Student: The target is an antitoxin from Microbacteriaceae, possibly a single domain of it: MSNNTQDEPVQDQNSTTENDKVAGILQQQEADLAGHDEAQVLAALRQRFADGGHEVADDVVAEHARRIAGMEPNRFSQE

The starting binder is an antibody Fv, numbered sequentially along each chain: VH: EVQLQESGPSLVKPSQTLSLTCSVTGDSISLHPWSWIRKFPGNKLEYMGYIQLSGGTVYHPSLKSRISITRDTSKNQYYLQLNSVTTEDTATYYCASNLGSVWGAGTTVTVSS VL: DIVLTQSPATLSVTPGDSVSLSCRASQSVSDYLHWYQQKSHESPRLLIKYASELHSGIPSRFSGSGSGTDFTLSINSVETEDFGMYFCQQLKSNPYTFGGGTKLEIK

Here is the predicted structure of the unmutated complex.
Amino acid sequence: MSNNTQDEPVQDQNSTTENDKVAGILQQQEADLAGHDEAQVLAALRQRFADGGHEVADDVVAEHARRIAGMEPNRFSQE
Amino acid sequence: EVQLQESGPSLVKPSQTLSLTCSVTGDSISLHPWSWIRKFPGNKLEYMGYIQLSGGTVYHPSLKSRISITRDTSKNQYYLQLNSVTTEDTATYYCASNLGSVWGAGTTVTVSS
Amino acid sequence: DIVLTQSPATLSVTPGDSVSLSCRASQSVSDYLHWYQQKSHESPRLLIKYASELHSGIPSRFSGSGSGTDFTLSINSVETEDFGMYFCQQLKSNPYTFGGGTKLEIK
């Protein structure tokens, strides 16, 4: 008898899937905290990555926090 | 080590569409914003626009009606299309990380009959 | 658009001299200003980020200062490899813009 159950994802987890989750966190922080204080953005990013179990190098997190804090508060429009 | 490499034609006729590809190795393009920048004869740099992590784009207002920046995350590539080119679009085109820490080698595009 | 005015347009020096390059913005960019070097036939190279932060791998003879509208790139004891073009860029307001550049050349 063949076993056709979908007990495991058909697509294996890989760095692309992890990257998508990290990118999603970054996108949400842009939406929520663009133009806010850098320390606030950094603390929020650290917490979100820790909550999701994502390993992102500290200097990478800090650079994203600086970038997001420098964004204009009115998010860029897609054209 | 992150590396960027531009590819595409070196000669484009007026009124045609200029299409360039940036191939990125050593990092995922989904994790950063990515830019197109061009340098005109005479050493003037223009920031043309960038693609955000969401896939949304921000364009220089003077180019907005004829520029498109897109990406394909499965190929780790992003693209420039510039419609209706004129000789004034002759420049060296660079792909770069949005924060400017990494640049491609540049590709010189001449717009001429 | 925020206009960045770089001065001088050309700076002629002897190796070993110390120099300062100016970048002035038409309105405040806070500290969201980067400095780049571009030598002949090369791509731009990031030197200083966020007005004063030395980019990884850049010699410590380079430094940046300023905030708001008035920025300075300093090179302490110019070396022969430092000759070329220098550009500032603001990343505060879209569209991001570059200065017109300063050419550092051998006297």
């Amino acid at each position: 008898m063949s076993n056709n159950t979908q007990d495991e994802p058909v697509q294996d987890q890989n760095s692309t899937t992890e990257n998508d989750k990290v990118a999603g966190i970054l996108q949400q922080q842009e939406a929520d905290l663009a133009g806010h204080d850098e320390a606030q953005v950094l603390a929020a990013l650290r917490q979100r990555f820790a909550d999701g179990g994502h390993e992102v190098a500290d200097d990478v997190v800090a650079e994203h926090a600086r970038r997001i804090a420098g964004m204009e508060p009115n998010r860029f429009s897609q054209e | 080590e992150v590396q960027l490499q531009e590819s595409g034609p070196s000669l484009v006729k007026p009124s045609q569409t200029l299409s360039l590809t940036c191939s990125v190795t050593g990092d995922s393009i989904s994790l950063h914003p990515w830019s197109w920048i061009r340098k005109f004869p005479g050493n003037k740099l223009e920031y043309m626009g960038y693609i955000q992590l969401s896939g949304g784009t921000v364009y220089h207002p003077s180019l907005k009606s004829r520029i498109s920046i897109t990406r394909d995350t499965s190929k780790n590539q992003y693209y420039l299309q510039l419609n209706s080119v004129t000789t004034e679009d002759t420049a060296t085109y660079y792909c770069a990380s949005n924060l400017g820490s990494v640049w491609g080698a540049g590709t010189t595009v001449t717009v001429s009959s | 658009d925020i206009v960045l005015t770089q001065s001088p347009a050309t700076l002629s020096v002897t190796p070993g001299d110390s120099v300062s390059l100016s970048c002035r913005a038409s309105q405040s960019v806070s500290d969201y200003l980067h400095w780049y070097q571009q030598k002949s036939h090369e791509s731009p190279r990031l030197l200083i980020k966020y007005a004063s932060e030395l980019h990884s791998g850049i010699p410590s003879r380079f430094s940046g200062s300023g905030s708001g509208t008035d920025f300075t790139l300093s090179i302490n004891s110019v070396e022969t490899e430092d000759f070329g073009m220098y550009f500032c860029q603001q990343l505060k307001s879209n569209p991001y813009t570059f200065g017109g550049g300063t050419k550092l050349e051998i006297k």

Where do they meet?

Tutor: Mainly on the target's helices. Heavy-chain Leu31 and Leu53 cover a patch running from Asn19 to Gln27, while heavy-chain Pro33 and Leu99 rest against Arg67. Light-chain Tyr32, Lys49, Tyr50 and Glu53 engage target Glu63, Arg66 and Gly70. All structures and outcomes here come from structure prediction, with no binding measured.

Student: What does heavy-chain Ser30Gly/Ser54His do?

Tutor: Computed binding goes down. His54 packs against target Gln27, which serine only grazed, while Gly30 loses a faint touch on target Asn19. Glycine may loosen its loop, but the contacts don't settle the cause. The starting design remains the current lead.

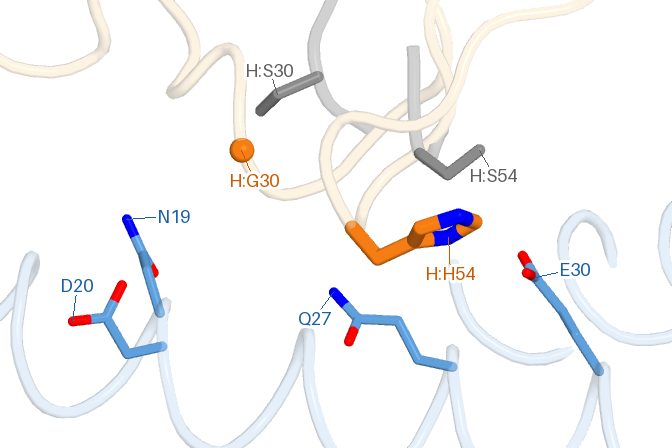
Heavy-chain Ser30Gly/Ser54His near target Asn19 and Gln27, with old side chains gray, new ones orange and target residues blue. Throughout, dashed lines are the polar contacts of just the one model drawn; the text follows the consensus of the predictions, so the two can differ.

Student: And heavy-chain Leu31Gly/Pro33Leu?

Tutor: It is predicted to bind far worse, with no reliable placement on the target. Leu31 covered target Asn19, Val22 and Ala23, and Pro33 lay against Arg67. Removing a hydrophobic side chain and a rigid ring together plausibly costs both packing and loop shape.

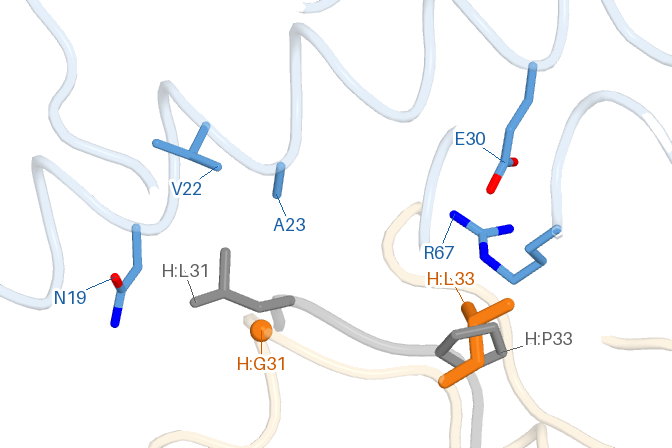
Heavy-chain Leu31Gly/Pro33Leu laid onto the earlier pose, near target Asn19, Val22, Ala23 and Arg67.

Student: What about heavy-chain His32Thr with light-chain Tyr96Val?

Tutor: The pair is expected to hurt badly, and the docking becomes uncertain. His32 only brushed target His64, and Tyr96 had no steady target contact, so direct contacts don't explain it.

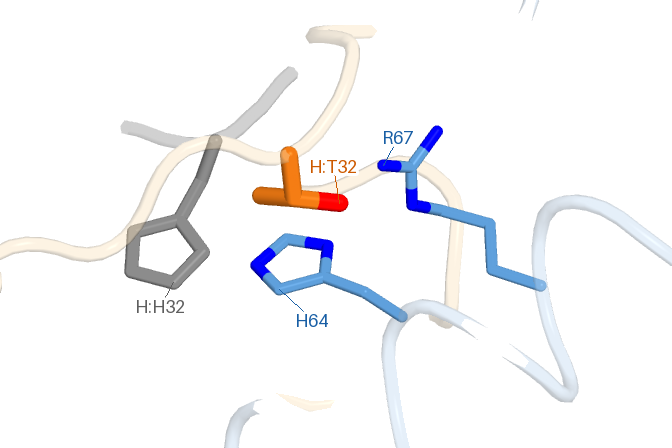
Heavy-chain His32Thr beside target His64 and Arg67.

Student: Heavy-chain Leu31Phe with light-chain Tyr32Thr?

Tutor: Computed binding drops sharply, leaving no trustworthy pose. Phenylalanine may be too bulky for leucine's place by target Val22 and Ala23. Threonine is probably too short to replace Tyr32, which hydrogen-bonded to the backbone of target Arg66 and Gly70. Either could be responsible.

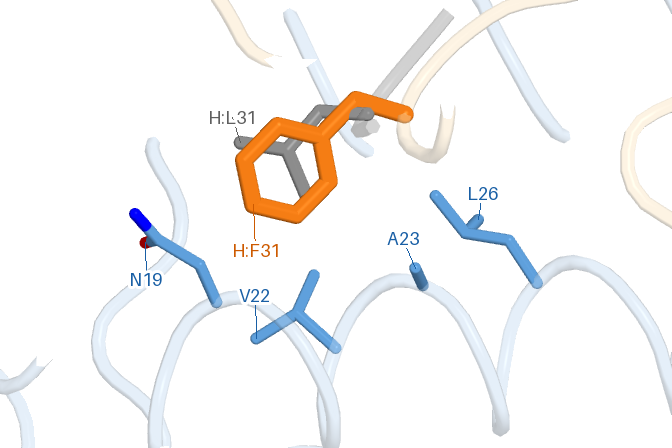
Heavy-chain Leu31Phe beside target Asn19, Val22, Ala23 and Leu26.

Student: How does light-chain Tyr32Met/Tyr50Leu fare?

Tutor: It is far inferior by the score, with no dependable complex. Besides Tyr32's backbone bonds, the current lead has Tyr50 hydrogen-bonding to target Glu63 and lying against Arg66. The replacements stay hydrophobic but offer neither flat rings nor hydroxyls, which may be what this surface favors.

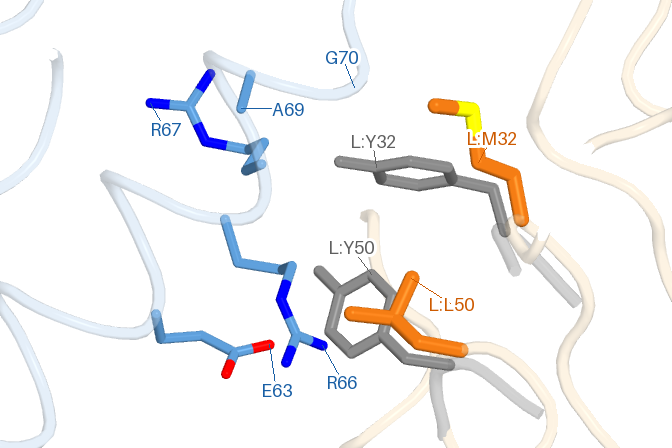
Light-chain Tyr32Met/Tyr50Leu laid onto the earlier pose, near target Glu63, Arg66 and Gly70.

Student: And heavy-chain His32Ser/Leu53Phe?

Tutor: That is predicted to be very harmful, and the binder finds no convincing position. Leu53 nestled against target Leu26 and Gln27, with a backbone hydrogen bond to Gln27. A larger ring might disrupt that fit, though the loss of His32, lightly touching target His64, could contribute.

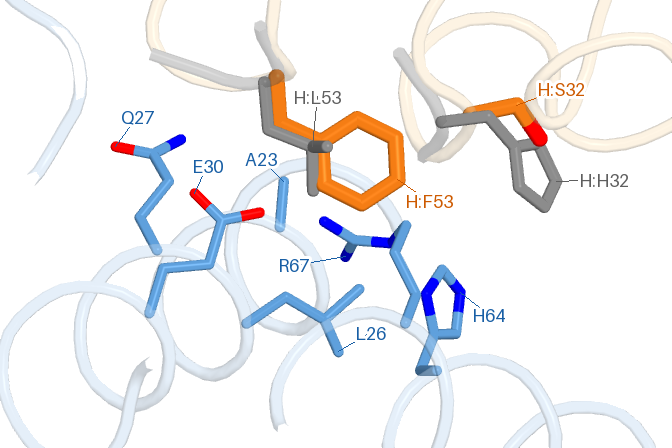
Heavy-chain His32Ser/Leu53Phe laid onto the earlier pose, near target Leu26, Gln27 and His64.

Student: What happens with heavy-chain Tyr50Phe and light-chain Ser93Ala?

Tutor: Computed binding falls steeply, and the pose is unresolved. Each edit removes just a hydroxyl. Tyr50 had no steady target contact and Ser93 only skimmed target Glu72, so the contacts offer no clear explanation.

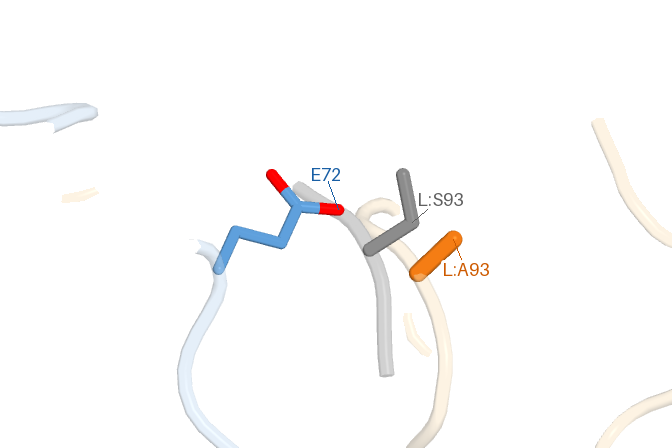
Light-chain Ser93Ala beside target Glu72.

Student: Heavy-chain Gln52Gly with light-chain Pro95His?

Tutor: This variant is predicted to bind better and becomes the current lead. Neither old residue contacted the target steadily; now Gly52 just reaches target Phe76, while His95 makes no lasting contact. The gains lie elsewhere: heavy-chain Tyr50 packs against target Arg75 and hydrogen-bonds to it, and light-chain Asn94 bonds to it too. The edits may let this target loop settle closer, though their shares can't be separated.

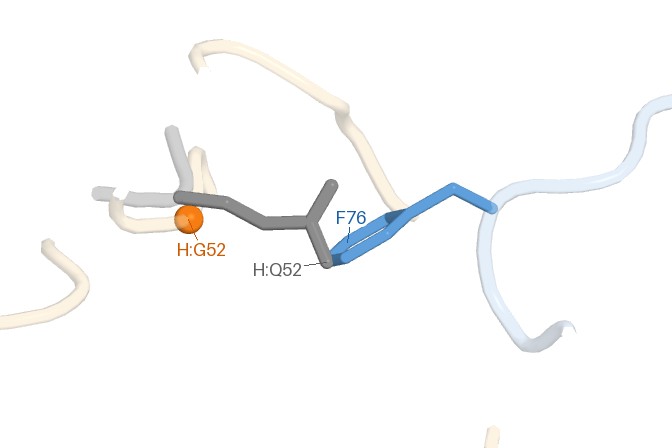
Heavy-chain Gln52Gly beside target Phe76.

Student: What does heavy-chain His32Gln/Val58Trp do to that design?

Tutor: It is expected to hurt. Val58 packed against target Arg75 and Phe76, whereas tryptophan holds neither, perhaps being too large. Gln32 meets target His64 more lightly than histidine did. Heavy-chain Tyr50 also loses Phe76, and light-chain Tyr32 its bond to target Arg66.

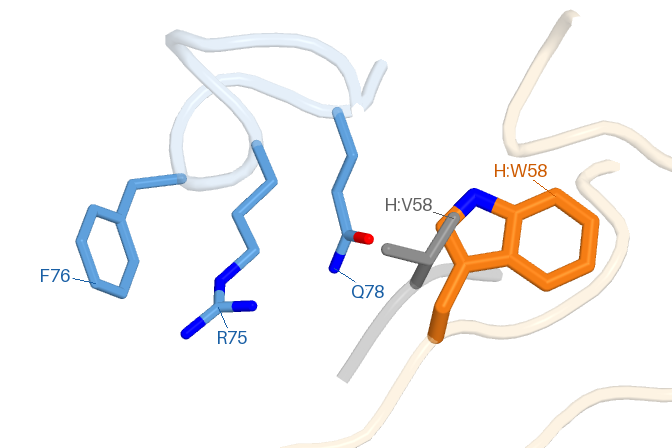
Heavy-chain Val58Trp near target Arg75, Phe76 and Gln78.

Student: And heavy-chain Tyr50Pro/Asn98Glu?

Tutor: Computed binding goes up, making this the current lead. Asn98 hardly touched target Arg67, but Glu98 forms a salt bridge with target Arg75. Pro50 keeps the packing on Phe76 and gives up Arg75, which light-chain Tyr96 now packs against and hydrogen-bonds to. The new charge pairing plausibly helps outweigh the hydrogen bonds lost from heavy-chain Leu53 and light-chain Tyr32 and Asn94.

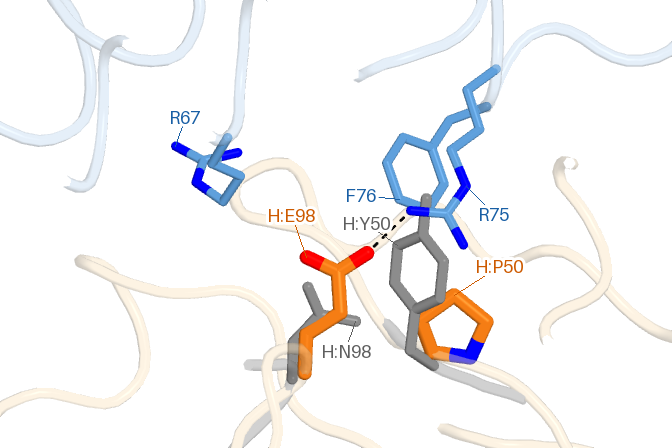
Heavy-chain Tyr50Pro/Asn98Glu near target Arg67, Arg75 and Phe76.

Student: How about heavy-chain Leu31Ser/Val58Ile?

Tutor: The variant is predicted to bind much worse. Ile58 keeps valine's packing on target Arg75 and Phe76, although light-chain Asn94 loses a backbone bond to Arg75. Ser31 abandons target Asn19, Val22 and Ala23, only brushing Leu26 and His64. That uncovered patch seems the likelier cause.

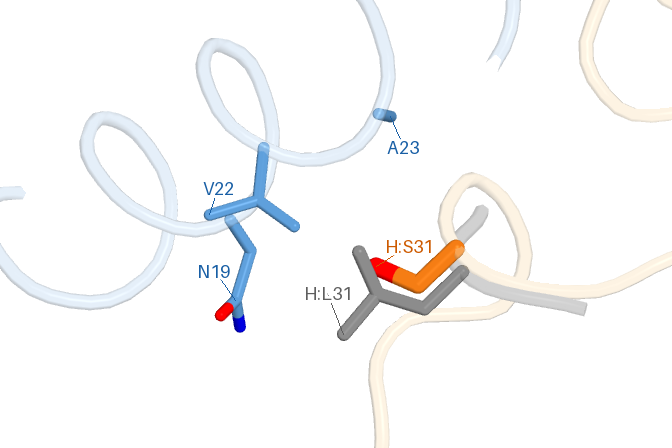
Heavy-chain Leu31Ser beside target Asn19, Val22 and Ala23.

Student: Heavy-chain His32Arg with light-chain Asn94Gly?

Tutor: The pair is predicted to be helpful, and the current lead takes both edits. Asn94 packed against target Glu72 and Arg75, with a backbone bond to Arg75. Gly94 makes backbone hydrogen bonds to both, perhaps because it allows a closer approach. Arg32 adds only a glancing contact with target Glu63 to the one with His64, and heavy-chain Pro33 gains packing on target Phe76.

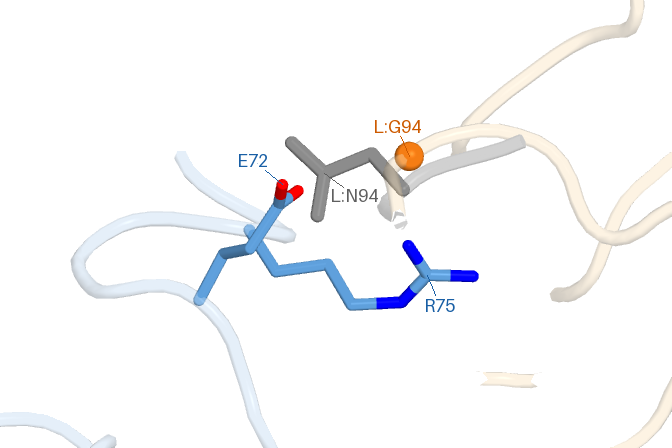
Light-chain Asn94Gly beside target Glu72 and Arg75.

Student: What about light-chain Tyr32Asn/Tyr50Ser?

Tutor: It is inferior by the score. Asn32 loses tyrosine's packing on target Gly70. Ser50 hydrogen-bonds to target Arg66 instead of lying against it, and light-chain Asp31 loses its salt bridge to that arginine. Small polar groups apparently can't replace the broad rings.

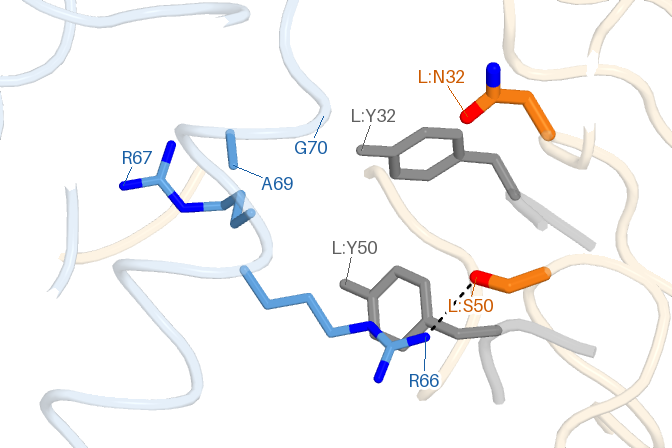
Light-chain Tyr32Asn/Tyr50Ser near target Arg66, Ala69 and Gly70.

Student: And heavy-chain Pro33Tyr/Pro50Tyr?

Tutor: Computed binding plunges, and no pose is credible. Both prolines contacted target Phe76, and Pro33 also met Arg67. Earlier leads accommodated tyrosine at heavy-chain position 50, so the trouble may be bulk at 33, or crowding now that the surroundings have changed.

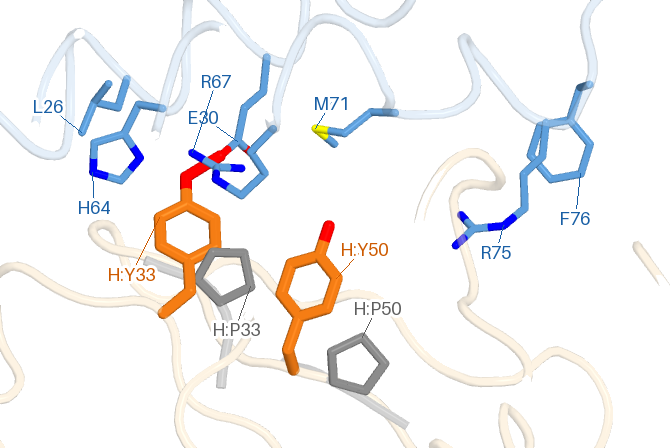
Heavy-chain Pro33Tyr/Pro50Tyr near target Arg67, Arg75 and Phe76.

Student: What does heavy-chain Ser54Gln/Gly55Thr give?

Tutor: It is predicted to bind worse. Where serine made only faint contacts, Gln54 packs against target Gln27 and hydrogen-bonds to its backbone and to Glu30. Thr55 grazes target Gln78, and further contacts appear, including a bond from heavy-chain Tyr47 to target Arg75. But heavy-chain Pro33 and Val58 both lose target Phe76, suggesting that this packing is worth more than the added bonds.

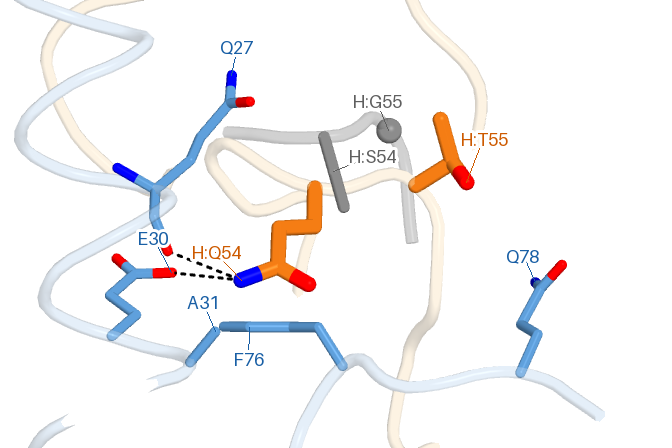
Heavy-chain Ser54Gln/Gly55Thr near target Gln27, Glu30, Phe76 and Gln78.

Student: Heavy-chain Ser54Ile with light-chain Tyr50Asp?

Tutor: These edits are expected to hurt greatly, leaving the binder's placement in doubt. Aspartate could in principle pair with target Arg66, but it removes the ring that lay against it. Isoleucine adds bulk where serine just skirted target Gln27 and Phe76. Neither effect is isolated.

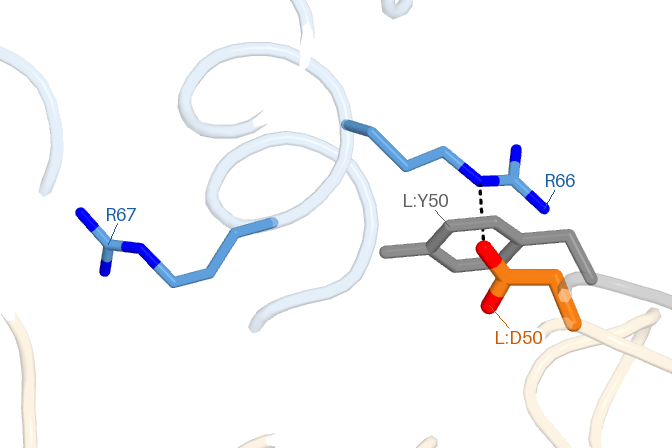
Light-chain Tyr50Asp beside target Arg66 and Arg67.

Student: And heavy-chain Ser28Phe/Gly52Asp?

Tutor: That variant is far inferior by the score. Phe28 and Asp52 turn light touches into packing, on target Asn19 and Phe76 respectively. However, Asp52 sits close to target Glu30, so charge repulsion is a likely cost, and heavy-chain Pro33 loses Phe76.

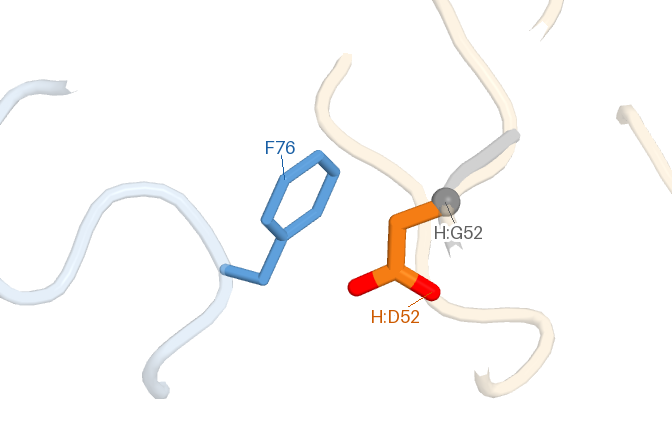
Heavy-chain Gly52Asp beside target Phe76.

Student: What about heavy-chain Leu53Asn with light-chain Tyr96Asn?

Tutor: Computed binding goes down a long way. Asn53 hydrogen-bonds to target Gln27 and Glu30 but gives up leucine's packing on Leu26 and Gln27. Asn96 scarcely reaches target Arg75, which tyrosine lay against. New packing from heavy-chain Ser28 and Ser54 apparently doesn't make up for those losses.

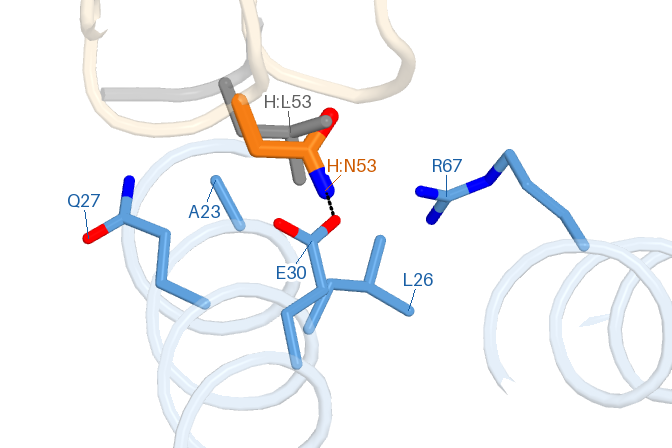
Heavy-chain Leu53Asn near target Ala23, Leu26, Gln27 and Glu30.

Student: Which design comes out best overall?

Tutor: The one with heavy-chain His32Arg/Tyr50Pro/Gln52Gly/Asn98Glu and light-chain Asn94Gly/Pro95His. It is predicted to bind far better than the start, with a confidently modelled interface.

Its sequence is: VH: EVQLQESGPSLVKPSQTLSLTCSVTGDSISLRPWSWIRKFPGNKLEYMGPIGLSGGTVYHPSLKSRISITRDTSKNQYYLQLNSVTTEDTATYYCASELGSVWGAGTTVTVSS VL: DIVLTQSPATLSVTPGDSVSLSCRASQSVSDYLHWYQQKSHESPRLLIKYASELHSGIPSRFSGSGSGTDFTLSINSVETEDFGMYFCQQLKSGHYTFGGGTKLEIK

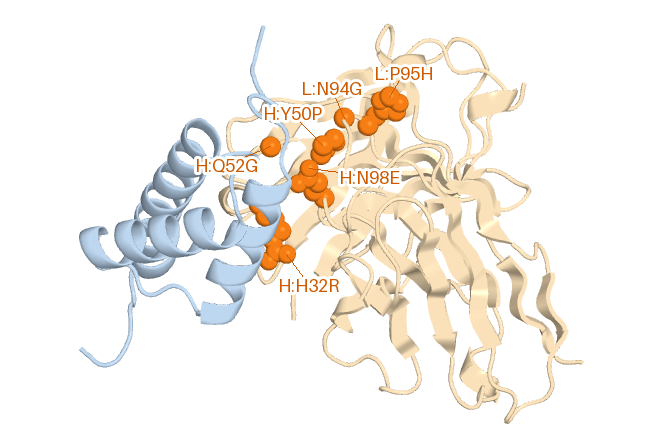
The whole final complex, with the target pale blue, the binder pale orange and side chains that differ from the start as orange spheres.

Student: So what does this target want from a binder?

Tutor: On the helices, the predictions favor medium-sized hydrophobic side chains: heavy-chain Leu31 on target Asn19, Val22 and Ala23, Leu53 on Leu26 and Gln27, and Leu99 with Pro33 on Arg67. They favor aromatic rings at light-chain Tyr32 and Tyr50, against target Gly70 and Arg66, with light-chain Asp31 supplying a salt bridge to Arg66.

At the target's loop, they favor surrounding Arg75 with the negative charge of heavy-chain Glu98, the ring of light-chain Tyr96 and the backbone of light-chain Gly94, which also bonds to Glu72. Target Phe76 suits compact neighbors: heavy-chain Pro33, Pro50 and Val58, with Gly52 leaving room.

They disfavor bulk at heavy-chain positions 33 and 58, an acidic side chain near target Glu30, and trading leucine or tyrosine packing on the helices for small polar groups, even when hydrogen bonds appear. Since every variant pairs two edits, the case for any single position remains an inference.